A lone arginine stands beside a tyrosine on one helix of this binding site, which also takes in a nearby loop bearing a proline and a phenylalanine. The target is a receiver box response regulator from Natrialbaceae, and the binder is a 65-residue minibinder that meets it with two helices. All structures and binding effects here are computed, not measured.

Target sequence: MQVLVAEDDEHINEMLVYRLETAGYDVISFQNGDECWEYLKDTDEPPDALLLDVMMPGMDGFDVLRRLREYDFDPEPAVIIVSGRGLEQDVLTGFDLGVDDYVTKPFSPSEVVARLRRILQ

Starting binder: PTRKQRIEAMIDKTAKWLVFMIRTGASPTLIQTSLNFYRELLVDLRRVIERIRNGFPDPDDPAAQ

Folding the sequences together gives this model.
């Protein structure tokens, strides 16, 4: 299974990539939403899930999610939003866009893997 | 590299990140997330060392094959 990670912080990005790969996923990662979306737009094999940080420069995580859902992949990738903002507001926004789960900062990488496994199994 | 060596390398890198972030006043959220990762890596290393001491590969590790 392939997971896409979009996280602008280099250290957090590397941490997530390491943990997800160790958990047995194929991982592709981006540090900004624009590059993430260009990849999604051009790929013949979309990822099975995305882990999207809300706060990224340029196109943020909800912007990527919005475009992803408008593009209408079949099957649609599962989406986990990573949020450092007030969780209630992000939950409401994500509900409208069909988010599968949320992770709040600070988080543990094991939490991310557990939520991902639940969604994909 | 071996699984043990990969874990040790990531522990070293994460410790360096933590020191840098604390010295430069990075956000508490970033520091705490990295500390959570560091603690998980220590658990992973302890598990690998115990299996090596007992002479087994780790068949119960989700990351093993």
């Amino acid at each position: 299974m392939q997971v896409l990670v979009a996280e602008d912080d280099e250290h957090i990005n590397e941490m997530l990539v390491y943990r997800l790969e160790t958990a047995g996923y194929d991982v592709i990662s981006f540090q900004n939403g624009d590059e993430c979306w260009e990849y999604l737009k051009d790929t013949d094999e979309p990822p099975d899930a995305l882990l999207l940080d809300v706060m990224m420069p340029g196109m943020d995580g909800f912007d990527v999610l919005r475009r992803l859902r408008e593009y209408d992949f079949d099957p649609e990738p599962a989406v986990i939003i990573v949020s450092g903002r007030g969780l209630e507001q992000d939950v409401l926004t994500g509900f409208d866009l069909g988010v599968d789960d949320y992770v709040t900062k600070p988080f543990s990488p094991s939490e991310v893997v557990a939520r991902l496994r639940r969604i994909l199994q | 590299p071996t699984r043990k060596q990969r874990i040790e390398a990531m522990i070293d890198k994460t410790a360096k990140w933590l020191v840098f972030m604390i010295r430069t006043g990075a956000s508490p959220t970033l520091i705490q997330t990295s500390l959570n990762f560091y603690r998980e890596l220590l658990v992973d290393l302890r598990r690998v060392i115990e299996r090596i001491r007992n002479g087994f590969p780790d068949p119960d590790d989700p990351a093993a094959q």

Every edit is to the binder, and each variant is compared with the reference, the best design so far.

What does isoleucine in place of Thr33 do? Predicted affinity increases, and this variant becomes the reference. On the binder's second helix, threonine touched the target's Met15 and Phe107 and hydrogen-bonded to the Phe107 backbone. Isoleucine gives up that bond but rests against the target's Ile12, Lys105, Pro106 and Phe107, suggesting that broader nonpolar contact suits this spot.

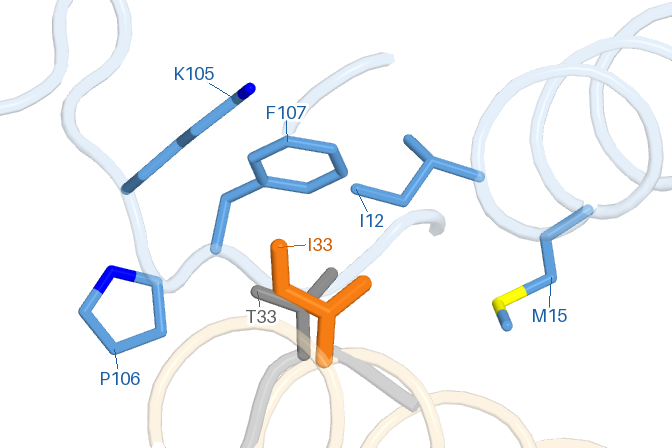
Isoleucine (orange) in place of Thr33 (gray), with target Ile12, Met15, Lys105, Pro106 and Phe107 in blue. The close-ups each come from a single predicted structure, whose polar contacts are dashed; a bond that most other predictions lack is treated as absent in the text.

What about leucine in place of Met10, with histidine in place of Trp17? The variant is predicted to bind much more weakly. Both edits lie on the first helix. Leucine still meets the target's Tyr18, but histidine reaches only the target's His11, where tryptophan also covered Glu14 and Met15. The smaller ring is a plausible cause, though neither edit is tested alone.

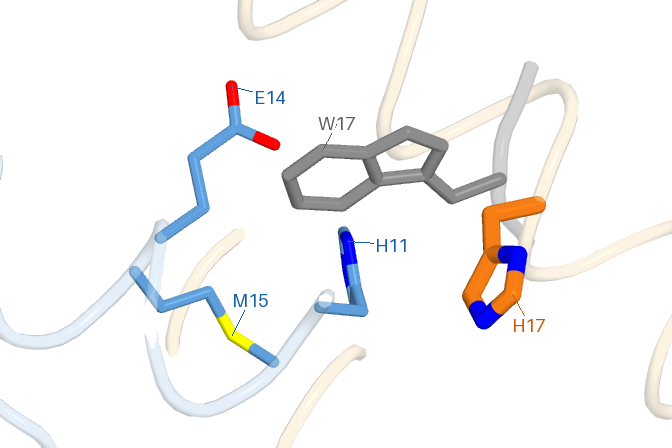
Histidine in place of Trp17, beside target His11, Glu14 and Met15.

How does valine in place of Gln32 fare alongside glutamine in place of Glu40? The predicted loss is large. Gln32 lay against the target's Pro106, while Glu40 formed a salt bridge with the target's Arg19 and hydrogen bonds with its Ser108 and Ser110. Glutamine keeps glutamate's shape without its charge, which may matter, but the variant cannot be placed reliably on the target, so its contacts are unknown.

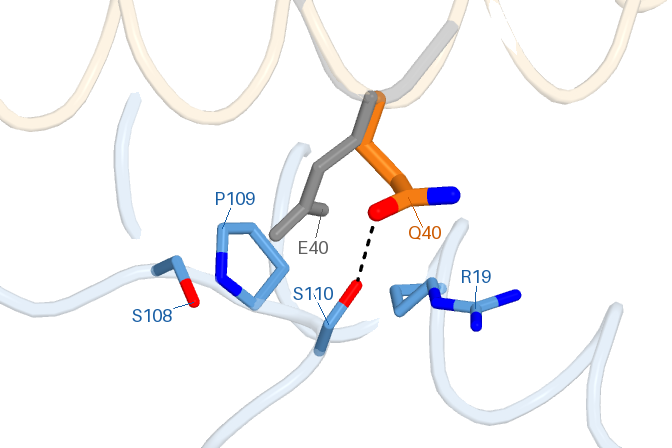
Glutamine in place of Glu40, with target Arg19, Ser108, Pro109 and Ser110.

What follows from proline in place of Asp44? Predicted affinity decreases sharply. This second-helix position loses its salt bridge to the target's Arg19. Elsewhere, binder Met21 leaves target His11, while binder Lys13 settles against target Glu14. Besides removing a charge, proline probably strains the helix, since it lacks a backbone amide hydrogen.

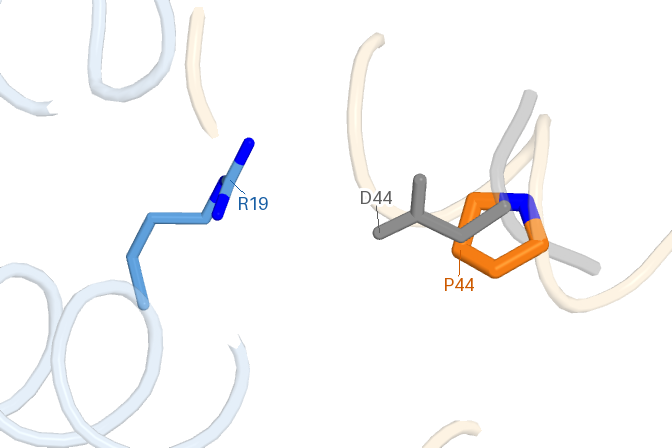
Proline in place of Asp44, near target Arg19.

What happens with leucine in place of Glu40? The binder is predicted to bind far more weakly, and no dependable arrangement of the complex emerges. This single edit isolates position 40. A nonpolar side chain can neither pair with the target's Arg19 nor accept hydrogen bonds from its serines, which likely explains the result.

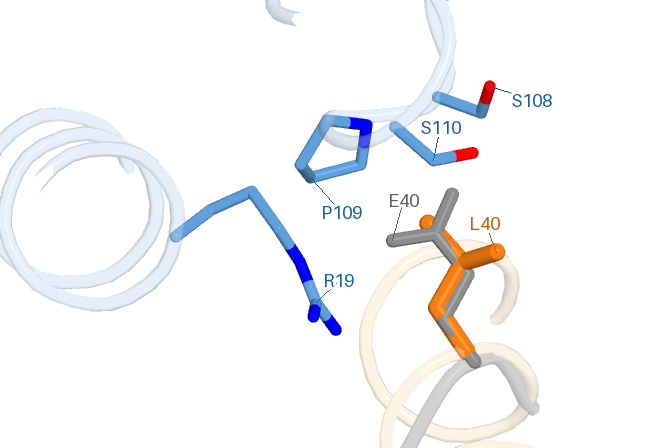
Leucine in place of Glu40, laid onto the reference pose, with target Arg19, Ser108, Pro109 and Ser110.

And methionine in place of Glu40? Again there is a large predicted loss, with the binder's placement left uncertain. Methionine is unbranched and flexible, so reach alone seems a poor substitute for the carboxylate that joined the target's Arg19, Ser108 and Ser110.

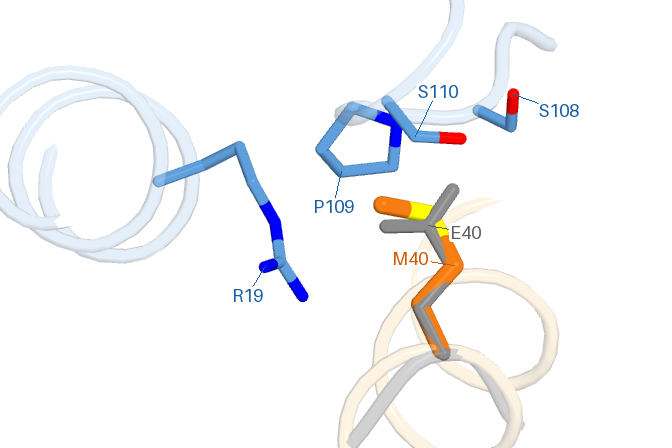
Methionine in place of Glu40, overlaid on the reference pose, with target Arg19, Ser108, Pro109 and Ser110.

How does the binder respond to tyrosine in place of Lys13? Its predicted affinity decreases greatly. Lysine made a salt bridge from the first helix to the target's Glu14. Tyrosine hydrogen-bonds to that glutamate and leans on both it and the target's His11, but the binder shifts: its Trp17 loses target Glu14 and Met15, and its Met21 loses target His11. The new contacts apparently cannot repay the lost charge pair and disturbed packing.

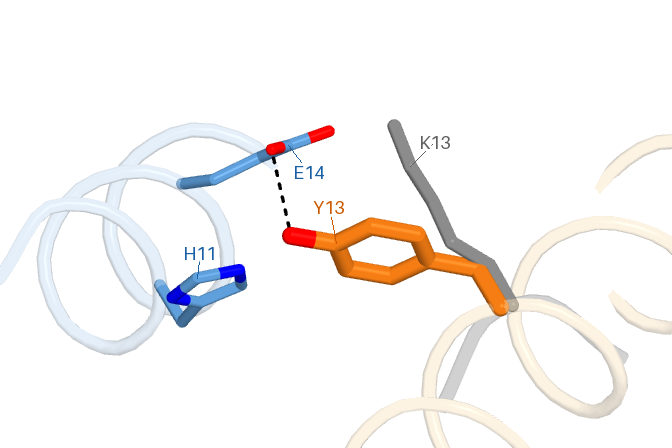
Tyrosine in place of Lys13, beside target His11 and Glu14.

What comes of alanine in place of Thr14 together with leucine in place of Met21? A large predicted loss follows. Threonine had no lasting contact, and alanine only grazes the target's Met15. Leucine fails to keep methionine's contact with the target's His11, perhaps because it is shorter, although either edit could contribute to the outcome.

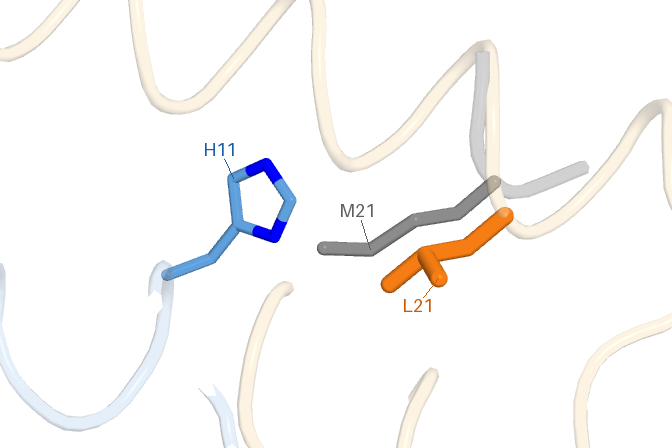
Leucine in place of Met21, near target His11.

What about glutamine in place of Met10 and valine in place of Ile33? This pair is predicted to bind much more weakly. Glutamine stays against the target's Tyr18. Valine, one carbon smaller than isoleucine, keeps the target's Pro106 and Phe107 but loses its Ile12 and Lys105. Binder Trp17 also parts from target Glu14 and Met15, and binder Met21 from target His11, so packing thins along both helices.

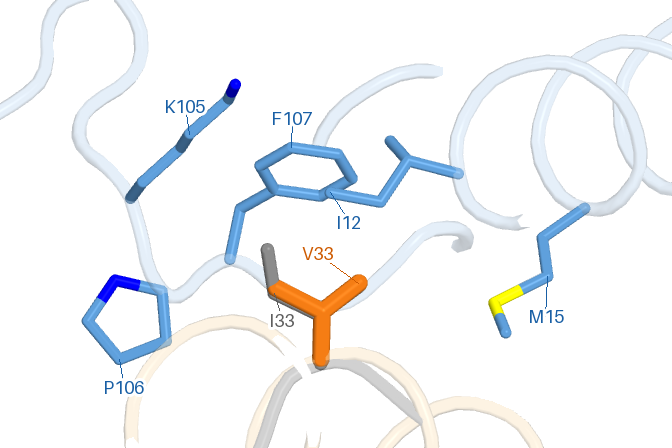
Valine in place of Ile33, among target Ile12, Met15, Lys105, Pro106 and Phe107.

And if valine in place of Ile33 comes with threonine in place of Met21? Predicted affinity again decreases steeply. The short threonine loses the target's His11. Valine touches the target's Met15, Pro106 and Phe107, but once more misses Ile12 and Lys105. Both valine variants fit a preference for isoleucine's extra bulk, though each carries a second edit.

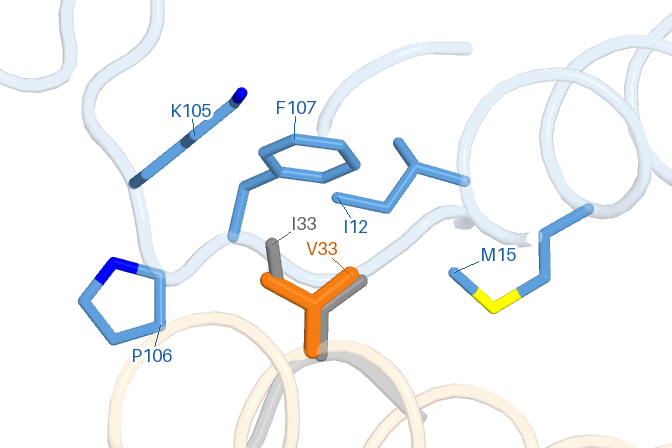
Valine in place of Ile33, with target Ile12, Met15, Lys105, Pro106 and Phe107.

What is the effect of phenylalanine in place of Met21 with proline in place of Asp60? The variant is predicted to bind more tightly, and both edits pass into the reference. Phenylalanine meets the target's His11, as methionine did, and may offer that ring a broader, firmer surface. Position 60 lies in a loop and has no lasting target contact before or after, though proline could stiffen it. Binder Arg6 also gains contact with target Tyr18 and a hydrogen bond to target Thr22. Neither edit can be credited alone.

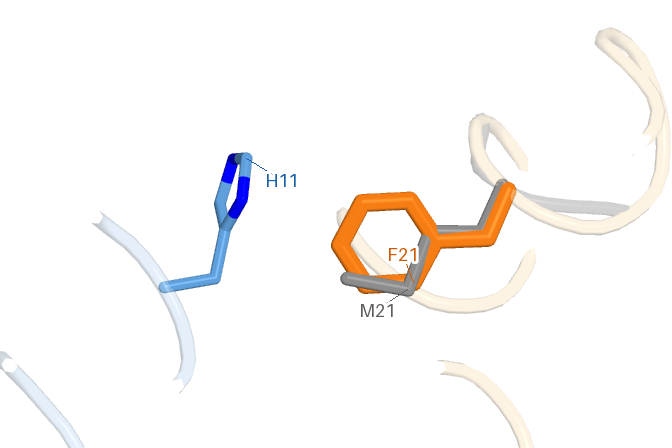
Phenylalanine in place of Met21, near target His11.

How do threonine in place of Arg6 and tyrosine in place of Leu30 fare? They bring a large predicted loss. Threonine only brushes the target's Tyr18 and lacks the hydrogen bond to its Thr22. On the second helix, tyrosine keeps leucine's contact with target Ile12 and adds target Asp9. Lost reach at position 6 or excess bulk at position 30 could be responsible.

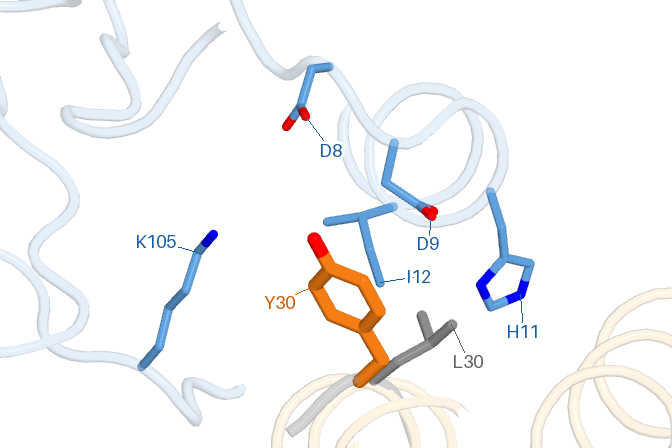
Tyrosine in place of Leu30, with target Asp8, Asp9, His11, Ile12 and Lys105.

What of arginine in place of Met10 with phenylalanine in place of Leu30? Predicted affinity decreases greatly. Arginine keeps the target's Tyr18 and adds a salt bridge to its Glu14, while phenylalanine extends from target Ile12 to Asp9 and His11. Binder Arg6 loses its hydrogen bond to target Thr22, but the contacts, mostly gains, do not explain so large a change.

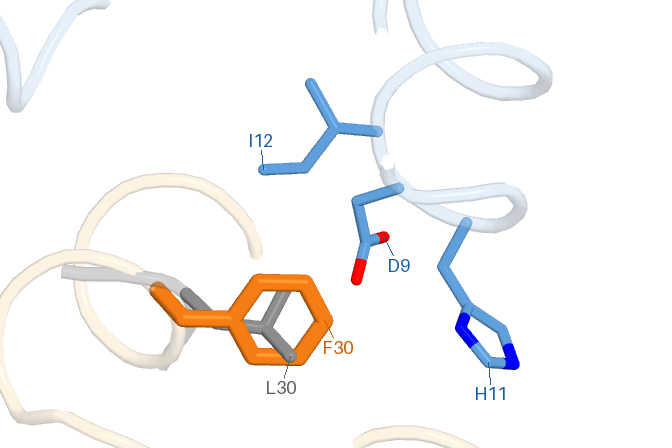
Phenylalanine in place of Leu30, beside target Asp9, His11 and Ile12.

What happens with glutamine in place of Ser34 and tyrosine in place of Asn36? The binder is predicted to bind far more weakly. Serine grazed the target's Met15, whereas glutamine hydrogen-bonds to the backbone of its His11. Tyrosine lies across target Pro106, Phe107 and Ser108 but gives up asparagine's hydrogen bond to the Phe107 backbone. The hydrogen bonds from binder Arg6 to target Thr22 and from binder Glu40 to target Ser108 also go, as does binder Trp17's contact with target Met15. The larger side chains may unsettle the wider fit.

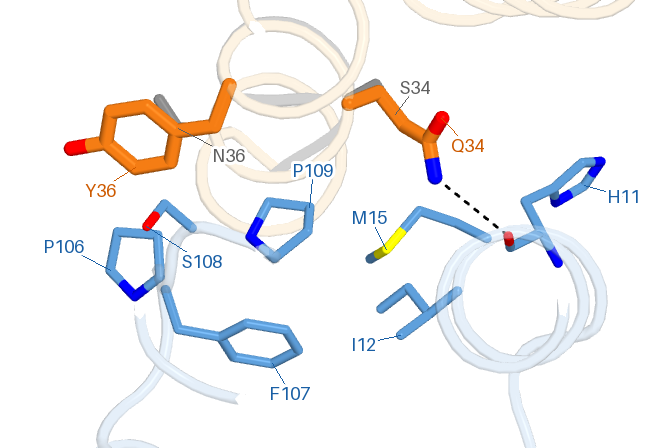
Glutamine in place of Ser34 and tyrosine in place of Asn36, with target residues including His11, Met15, Pro106, Phe107 and Ser108.

What does tyrosine in place of Asp44 do? Predicted affinity decreases. Tyrosine finds no steady partner, and the target's Arg19 loses its salt bridges to both binder positions 44 and 40. The hydrogen bond from binder Arg6 to target Thr22 disappears too. Taken with the proline variant, this suggests that the negative charge matters, and that proline's greater cost comes from the backbone.

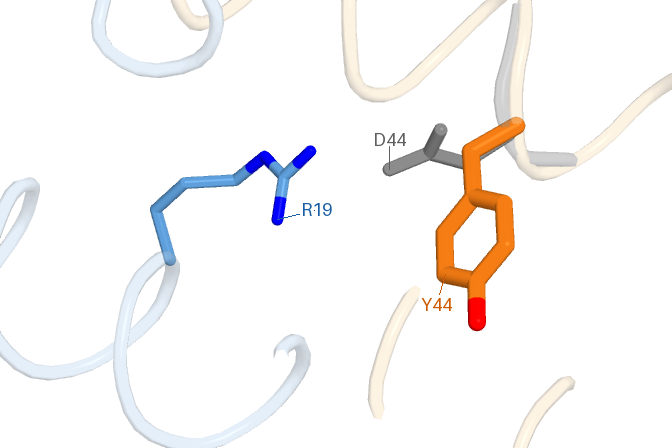
Tyrosine in place of Asp44, near target Arg19.

How about histidine in place of Glu40 with glutamine in place of Asp44? The predicted loss is large, and the complex is too uncertain for new contacts to be read. Both acids that paired with the target's Arg19 are gone. Polar but largely uncharged replacements appear insufficient, in keeping with the other edits at these positions.

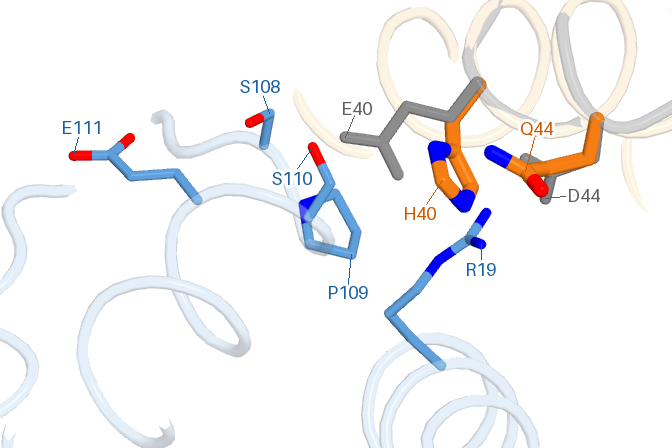
Histidine in place of Glu40 and glutamine in place of Asp44, laid onto the reference pose, with target Arg19 and Ser108 through Glu111.

What comes of threonine in place of Ser34? Predicted affinity is essentially unchanged, and the reference keeps serine. The added methyl group turns a glancing touch on the target's Met15 into fuller packing, with no evident benefit.

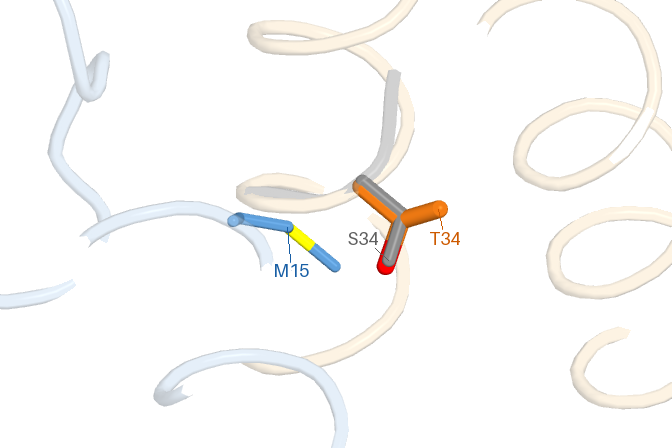
Threonine in place of Ser34, beside target Met15.

The best design overall carries isoleucine in place of Thr33, phenylalanine in place of Met21 and proline in place of Asp60. It is predicted to bind much more tightly than the start, and its interface is modelled with confidence.

Final binder: PTRKQRIEAMIDKTAKWLVFFIRTGASPTLIQISLNFYRELLVDLRRVIERIRNGFPDPPDPAAQ

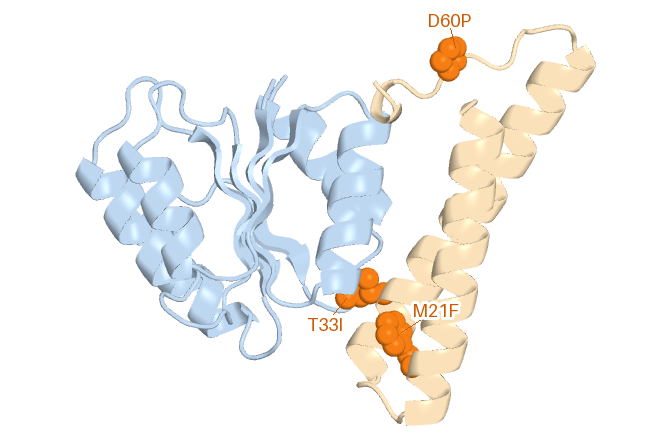
The final complex, with the target pale blue, the binder pale orange and side chains that differ from the start as orange spheres.

Against this target, the predictions favor two acids on the binder's second helix: Glu40 and Asp44 face the target's Arg19, with the glutamate also hydrogen-bonding to target Ser108 and Ser110. They favor isoleucine at binder position 33, nonpolar and large enough to span the target's Ile12 and its loop from Lys105 to Phe107. On the first helix, they prefer Lys13 to tyrosine opposite target Glu14.

With less certainty, because the evidence comes from paired edits, they favor aromatic Trp17 and Phe21 around target His11, Arg6 and Met10 along target Tyr18, Leu30 against target Ile12, and Asn36 bonded to the target's loop backbone. Binder Phe37 and Leu41 add nonpolar contact with target Tyr18 but are never varied, and position 34 accepts serine or threonine. The predictions disfavor removing either acid, putting proline at helical position 44, and trading an established salt bridge for a bulkier side chain, even one that touches more of the target.